Engineer: The target is a SnoaL-like domain-containing protein.

Target sequence: MPGYVPTADDVASVLAWFDTYDALAAARDYEAMADVAVFPLNEVTDDGKGNASATQTDRAAYVAQMAQVMGGADDVKLETTRTPHFLSDSLVFVISDGTMTYQGETTPIRYGDLLLKTGGEWKFQTMVQGGWG

Starting nanobody, numbered sequentially along the chain: QVQLVESGGGSAQPGGSLRLSCAVSGSIFTIFRMGWFRQAPGKQRELVARINAVTGKINYADSVKGRFTISRDNGWNTVYLQSNSLKPEDSAVYYCNVVKVFFQVKVAYDYWGQGTQVTVSS

Predicted starting complex, target first:
């Protein structure tokens, strides 16, 4: 039995927010990307050996990290379905399922994000990416 | 920062073998793909072999298929290239490559080693 049952507007707000975020990332607008996260930002991954860990990043470090990672990186094509799982009207886990295509190779992927609402706006609190080995 | 250190290069006779190793240090989380490339003088860098970390799929260049074998350890700490039946045309600098992906920003980021020389006498 689910606890909180999101409205259609709840779901639409999260999906629209991701459309906006994806555009900021595509534009390499690192400051605007940071404006839609809370800090310290939590990043969670694993080591492929059965251990997971979290790292917290402040705003300045995040902007520097994004500039470094994205400045020399190739774009990849993600074809994903985002499924919001609301814990309340202001807390949502979003699971992204689909494929990534890079250099002609298509690979199944799954990752997650925790968003929170503050001041009426959705923001990243946690980014989750793992299972690669 | 991820660092890649190649070893195992050197000289060989035609028909000989070399085993290249690439030690991966630093954070190795979210590795998407690992591989080997090579560059001979006056030529462009070309793929030799790669492994997709998610699917396990391996790809070889036609020029090395059946002679070279790529493998890795369980923790992705080391990737290997077993190079058998070596030919003079295999002479090149061999580079280790690791690809990471950051899904939230939809980018792939490549890491490269410094290269190791393989020389097969003519």

All structures and binding effects discussed here are predicted rather than measured. What do F32M and R33S in CDR1 do?

Analyst: The predicted effect is neutral, so the starting design remains the reference. Methionine rests against target Met100 and Thr107, as phenylalanine does. Serine gives up arginine's hydrogen bond to target Gln103 and salt bridge to Glu105, at no apparent net cost.

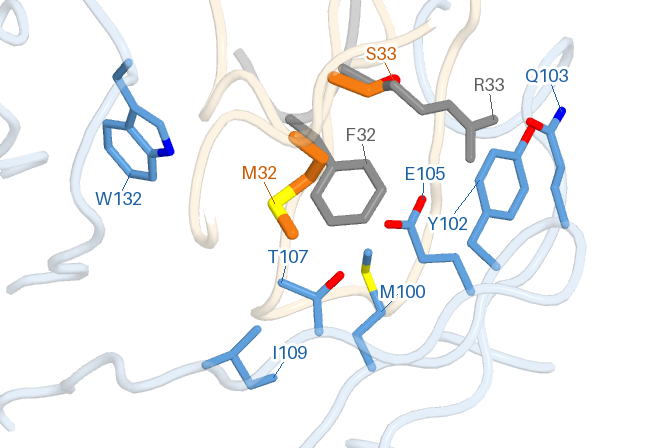
F32M and R33S beside target Met100, Gln103, Glu105 and Thr107, with old side chains gray, new ones orange and target residues blue. Here and below, any dashes link polar atoms that lie close in one sampled model; a bond that most other predictions lack is treated as absent in the text.

Engineer: What about F32L with Q104R in CDR3?

Analyst: This mutant is expected to help and becomes the reference. Leucine keeps the contacts at 32 and adds target Tyr102. Arginine still lies against target Tyr111 and Met127, but turns a hydrogen bond with Asp113 into a salt bridge and also reaches Phe124 and Gln129. Either mutation could supply the gain.

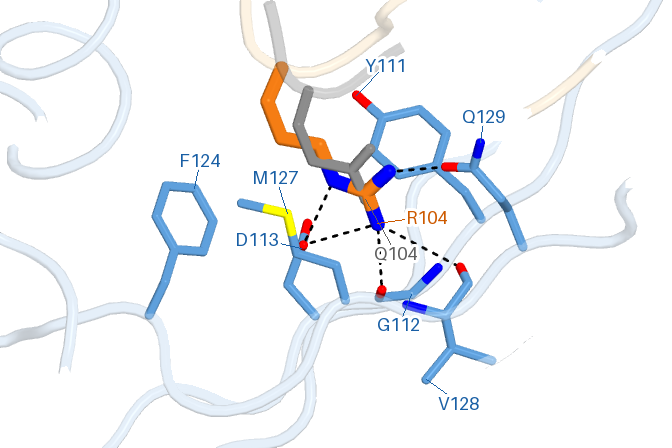
Q104R among target Tyr111, Asp113, Phe124, Met127 and Gln129.

Engineer: And R33F, V54I and Y109K, one in each CDR?

Analyst: The predicted effect is positive, and all three carry forward. Lysine replaces tyrosine's packing with hydrogen bonds to the target backbone at Gln68 and Gly71. The larger isoleucine adds target Trp132, while phenylalanine trades arginine's polar bonds for packing against target Glu105. Their separate contributions are unresolved.

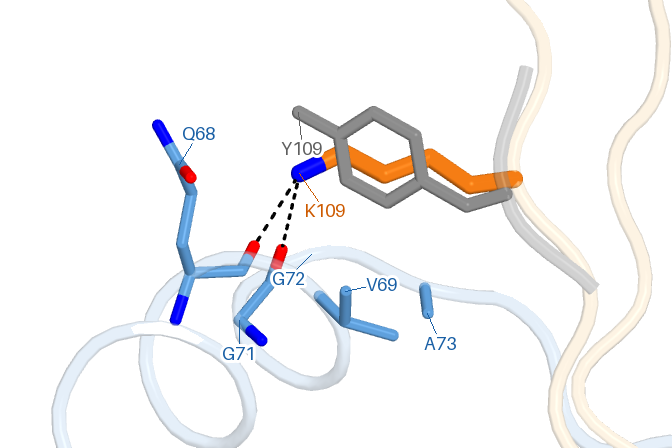
Y109K near target Gln68, Val69, Gly71 and Ala73.

Engineer: How do N52G in CDR2 and V105I in CDR3 fare?

Analyst: They are expected to hurt badly, so the reference stays. Glycine removes asparagine's hydrogen bonds to target Glu105 and Thr107. Isoleucine keeps target Ala25 but exchanges Tyr21 and Met70 for Met66. Lost polar anchoring, extra bulk at 105, or both may be responsible.

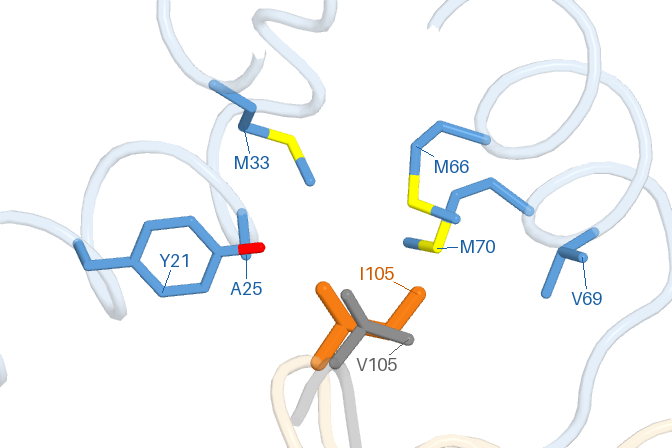
V105I among target Tyr21, Ala25, Met66 and Met70.

Engineer: What happens with F102L and D110N in CDR3?

Analyst: Little change is predicted, and neither is kept. Binder position 102 shifts from target Val69 to Met66 and Trp132. Asparagine preserves the hydrogen bond to target Tyr102 and removes a negative charge near target Asp74, yet that relief brings the pair no advantage.

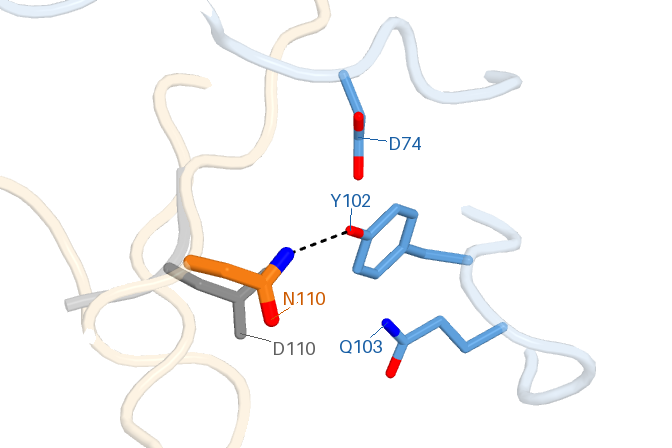
D110N beside target Asp74, Tyr102 and Gln103.

Engineer: And F29I in CDR1 with A53G in CDR2?

Analyst: The predicted effect is neutral, leaving the reference in place. Isoleucine loses phenylalanine's contact with target Thr45 and only grazes Trp132. Glycine loses a backbone hydrogen bond to target Gly133, so neither old contact looks essential.

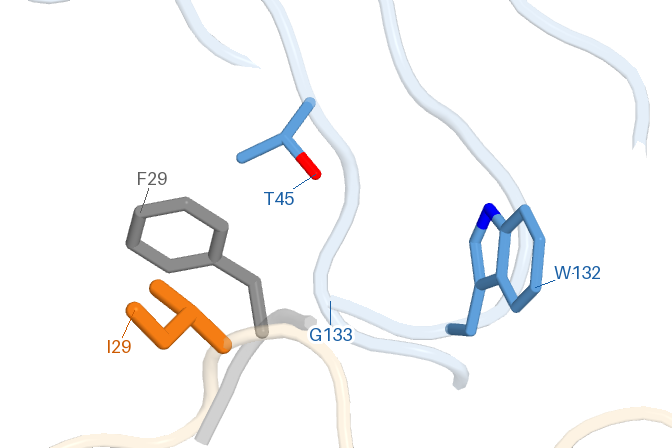
F29I near target Thr45, Trp132 and Gly133.

Engineer: What about L32Q with V99M in CDR3?

Analyst: This pair is expected to hurt and is dropped. Glutamine leaves the patch formed by target Met100, Tyr102 and Thr107, whereas methionine retains valine's contact with Tyr102. The patch plausibly prefers a nonpolar partner at 32, though V99M may contribute.

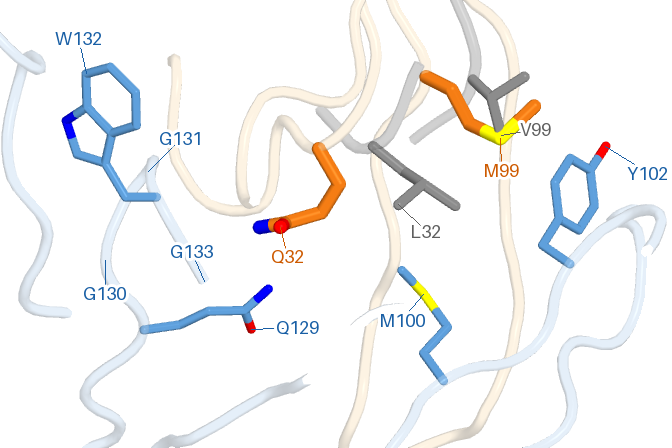
L32Q and V99M near target Met100, Tyr102, Gln129 and Gly130.

Engineer: Suppose T30N in CDR1 joins F103L and K106A in CDR3?

Analyst: Predicted binding is about the same, so the reference holds. Binder position 30 remains peripheral, and leucine retains phenylalanine's contacts except target Leu78. Alanine loses the salt bridge to target Asp22 but keeps the backbone bond with Val76 and packing against Leu78, suggesting that the charge is dispensable.

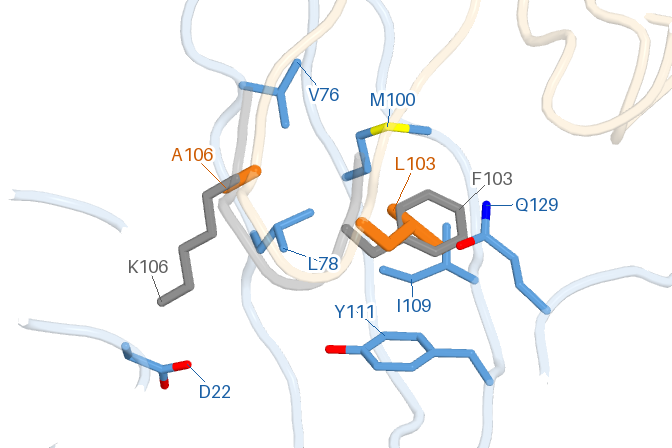
F103L and K106A with target Asp22, Val76, Leu78 and Tyr111.

Engineer: What do V101N and R104K do in CDR3?

Analyst: Their predicted effect is negative, and both are set aside. Lysine keeps the salt bridge to target Asp113 but loses Met127 and the hydrogen bonds to Val128 and Gln129. Asparagine still touches target Met100, placing a polar group against a nonpolar one. Either could explain the decline.

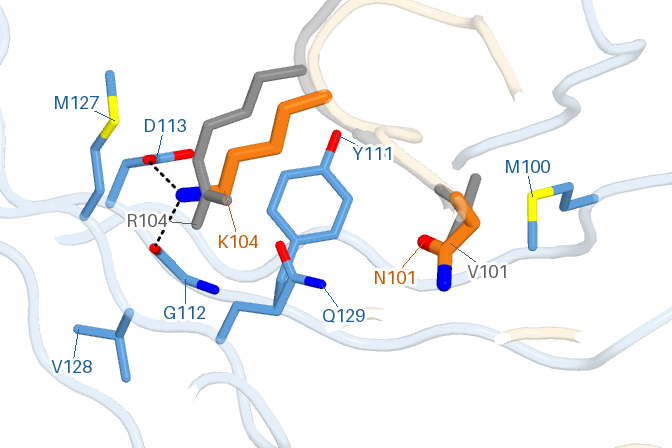
R104K and V101N near target Met100, Asp113, Met127 and Gln129.

Engineer: How about R50K and N59L in CDR2, plus K106R?

Analyst: They are expected to hurt, so none is adopted. Binder position 50 loses its hydrogen bond to target Gln103 and salt bridge to Glu105, and position 59 also loses its bond to Glu105. Arginine at 106 preserves lysine's contacts but approaches target Arg82. Lost bonds and charge repulsion are both plausible causes.

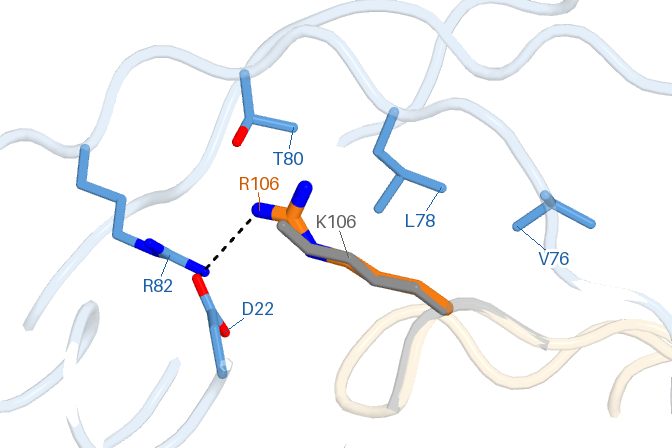
K106R beside target Asp22, Val76, Leu78 and Arg82.

Engineer: And F102Y with R104F?

Analyst: The prediction is essentially unchanged, as is the reference. The new tyrosine keeps the contact with target Val69. Phenylalanine at 104 loses arginine's salt bridge and hydrogen bonds, merely brushing target Tyr111, Asp113 and their neighbors. The contacts do not explain why this is tolerated.

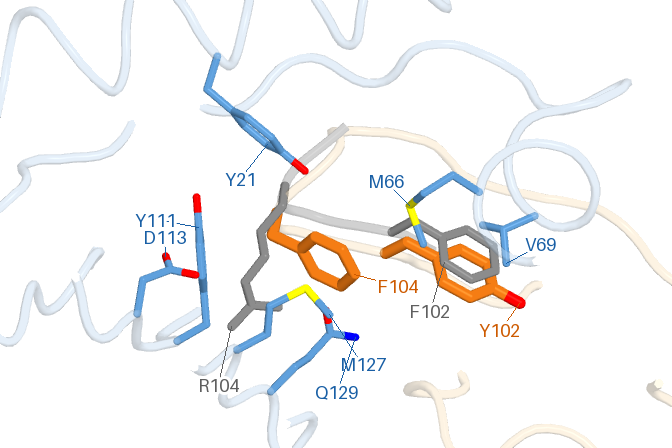
R104F and F102Y with target Val69, Tyr111, Asp113 and Met127.

Engineer: What if F103L is paired with V105A?

Analyst: The expected effect is neutral, and neither carries forward. Leucine meets the same target residues as phenylalanine, including Leu78, Met100, Ile109 and Tyr111, so an aromatic ring seems unnecessary. Alanine keeps target Met70 while releasing Tyr21 and Ala25.

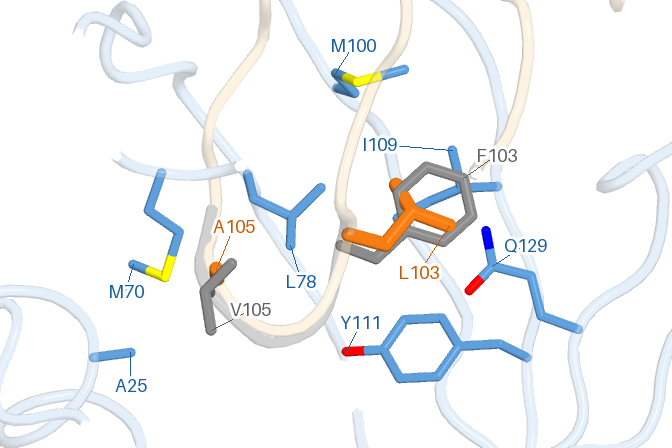
F103L and V105A among target Met70, Leu78, Met100 and Ile109.

Engineer: What about I31T in CDR1 with V105G?

Analyst: The predicted effect is positive, making this mutant the reference. Where isoleucine only skims target Trp132, threonine forms a backbone-to-backbone hydrogen bond with Gly131. Glycine gives up valine's packing against target Tyr21, Ala25 and Met70, while binder Ser27, Ile28 and Phe29 gain contacts with target Trp132, Gln65 and Met66, respectively. The loops may settle better, though neither mutation can be credited alone.

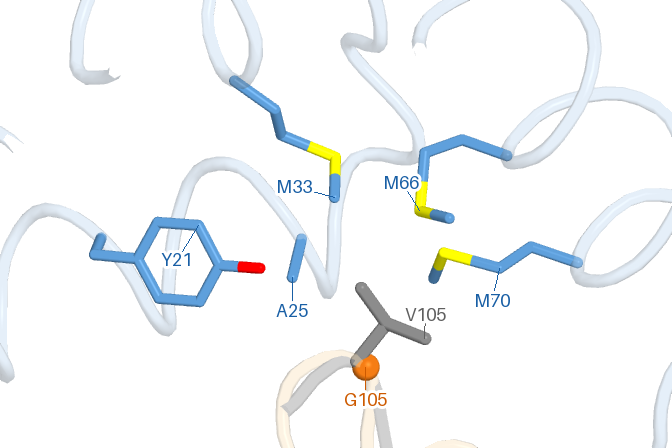
V105G near target Tyr21, Ala25, Met66 and Met70.

Engineer: How do I28F in CDR1 and D110H compare?

Analyst: They are expected neither to help nor to hurt, so the reference stands. Phenylalanine meets target Gln65 as isoleucine does. Histidine keeps the hydrogen bonds to target Tyr102 and Gln103, and removing the negative charge near Asp74 again shows no net benefit.

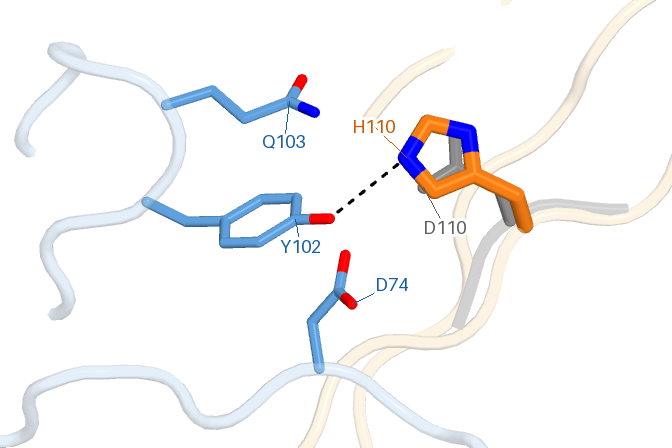
D110H beside target Asp74, Tyr102 and Gln103.

Engineer: And I28L and F29Y, with K57Y in CDR2?

Analyst: No real shift is predicted, and they are not retained. Leucine adds target Val69 and Trp132, and tyrosine at 29 adds a hydrogen bond to target Gln65. Binder position 57 stays only loosely near target Glu105. The extra contacts do not translate into an advantage.

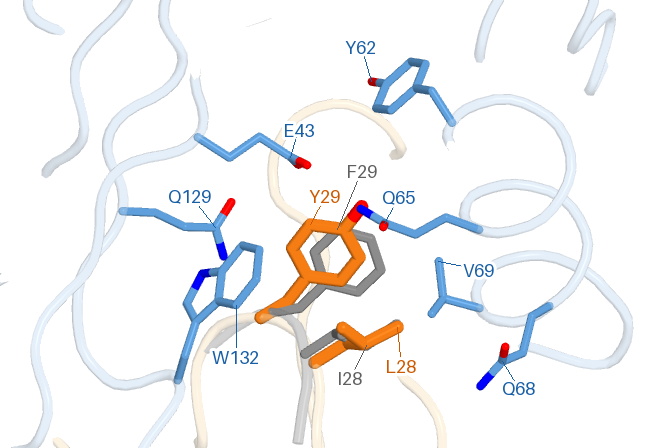
F29Y and I28L near target Gln65, Val69, Gln129 and Trp132.

Engineer: What comes of L32D and G105S?

Analyst: The predicted effect is negative, so the reference is kept. Aspartate loses target Tyr102 and Thr107 and scarcely reaches Met100. Serine gains target Met70, but the recently acquired contacts of binder residues 27 to 29 disappear. As with glutamine, polarity at 32 is a likely problem, although serine may share the blame.

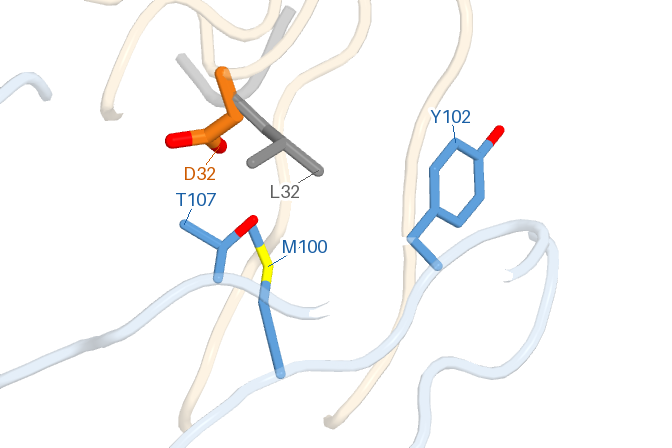
L32D beside target Met100, Tyr102 and Thr107.

Engineer: What about F33Y with R104H?

Analyst: The expected effect is neutral, and the reference remains. Tyrosine adds a hydrogen bond to target Glu105. Histidine keeps arginine's packing and hydrogen-bonds to target Asp113 and Gln129, perhaps offsetting the lost salt bridge and bonds to the Gly112 and Val128 backbone.

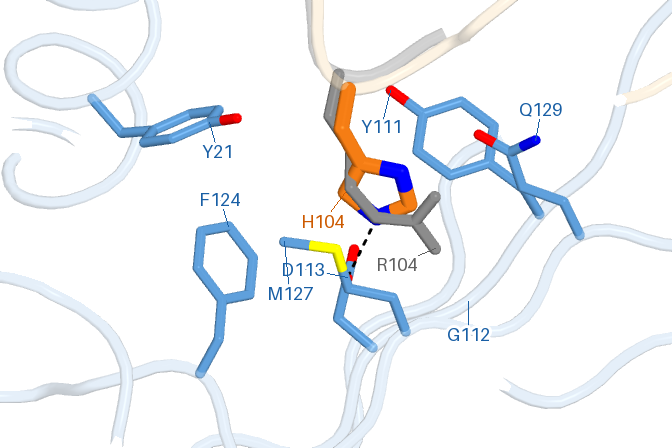
R104H among target Tyr21, Tyr111, Asp113, Phe124 and Gln129.

Engineer: Which design comes out best overall?

Analyst: The one carrying I31T, F32L, R33F, V54I, Q104R, V105G and Y109K. Its predicted improvement over the start is large, and its interface is modelled with confidence.

Final sequence: QVQLVESGGGSAQPGGSLRLSCAVSGSIFTTLFMGWFRQAPGKQRELVARINAITGKINYADSVKGRFTISRDNGWNTVYLQSNSLKPEDSAVYYCNVVKVFFRGKVAKDYWGQGTQVTVSS

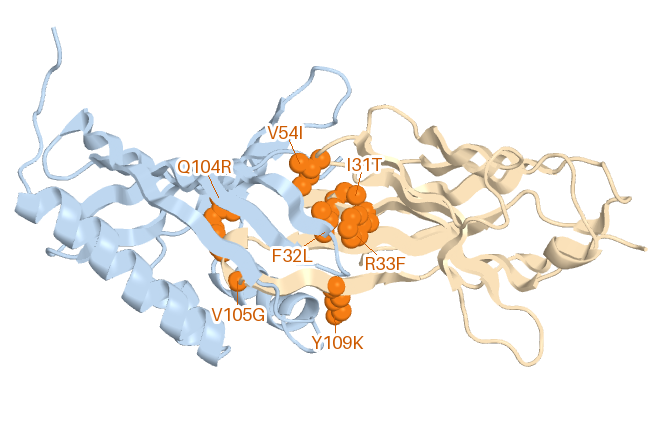
The final complex, with the target pale blue, the binder pale orange and side chains that differ from the start as orange spheres.

Engineer: What does this target want from a binder?

Analyst: Because the mutations come in groups, individual preferences are inferences. The predictions favor nonpolar side chains around target Met100: leucine at binder 32, valine at 101, and phenylalanine or leucine at 103. They also favor keeping binder Arg50 and Asn52 as polar partners for target Gln103, Glu105 and Thr107.

At binder 104, arginine combines packing with bonds around target Asp113, but charge alone does not explain the pattern, since mutants with histidine or phenylalanine hold level while the one with lysine declines. Glycine at 105 is favored alongside threonine at 31, and lysine at 109, bonding to the target backbone, is favored alongside hydrophobic residues at 33 and 54. Binder positions 28, 29, 102 and 110 appear tolerant.

The predictions argue against polar or charged residues at binder 32, added bulk at 105, and stripping CDR2 of its hydrogen bonds to target Glu105.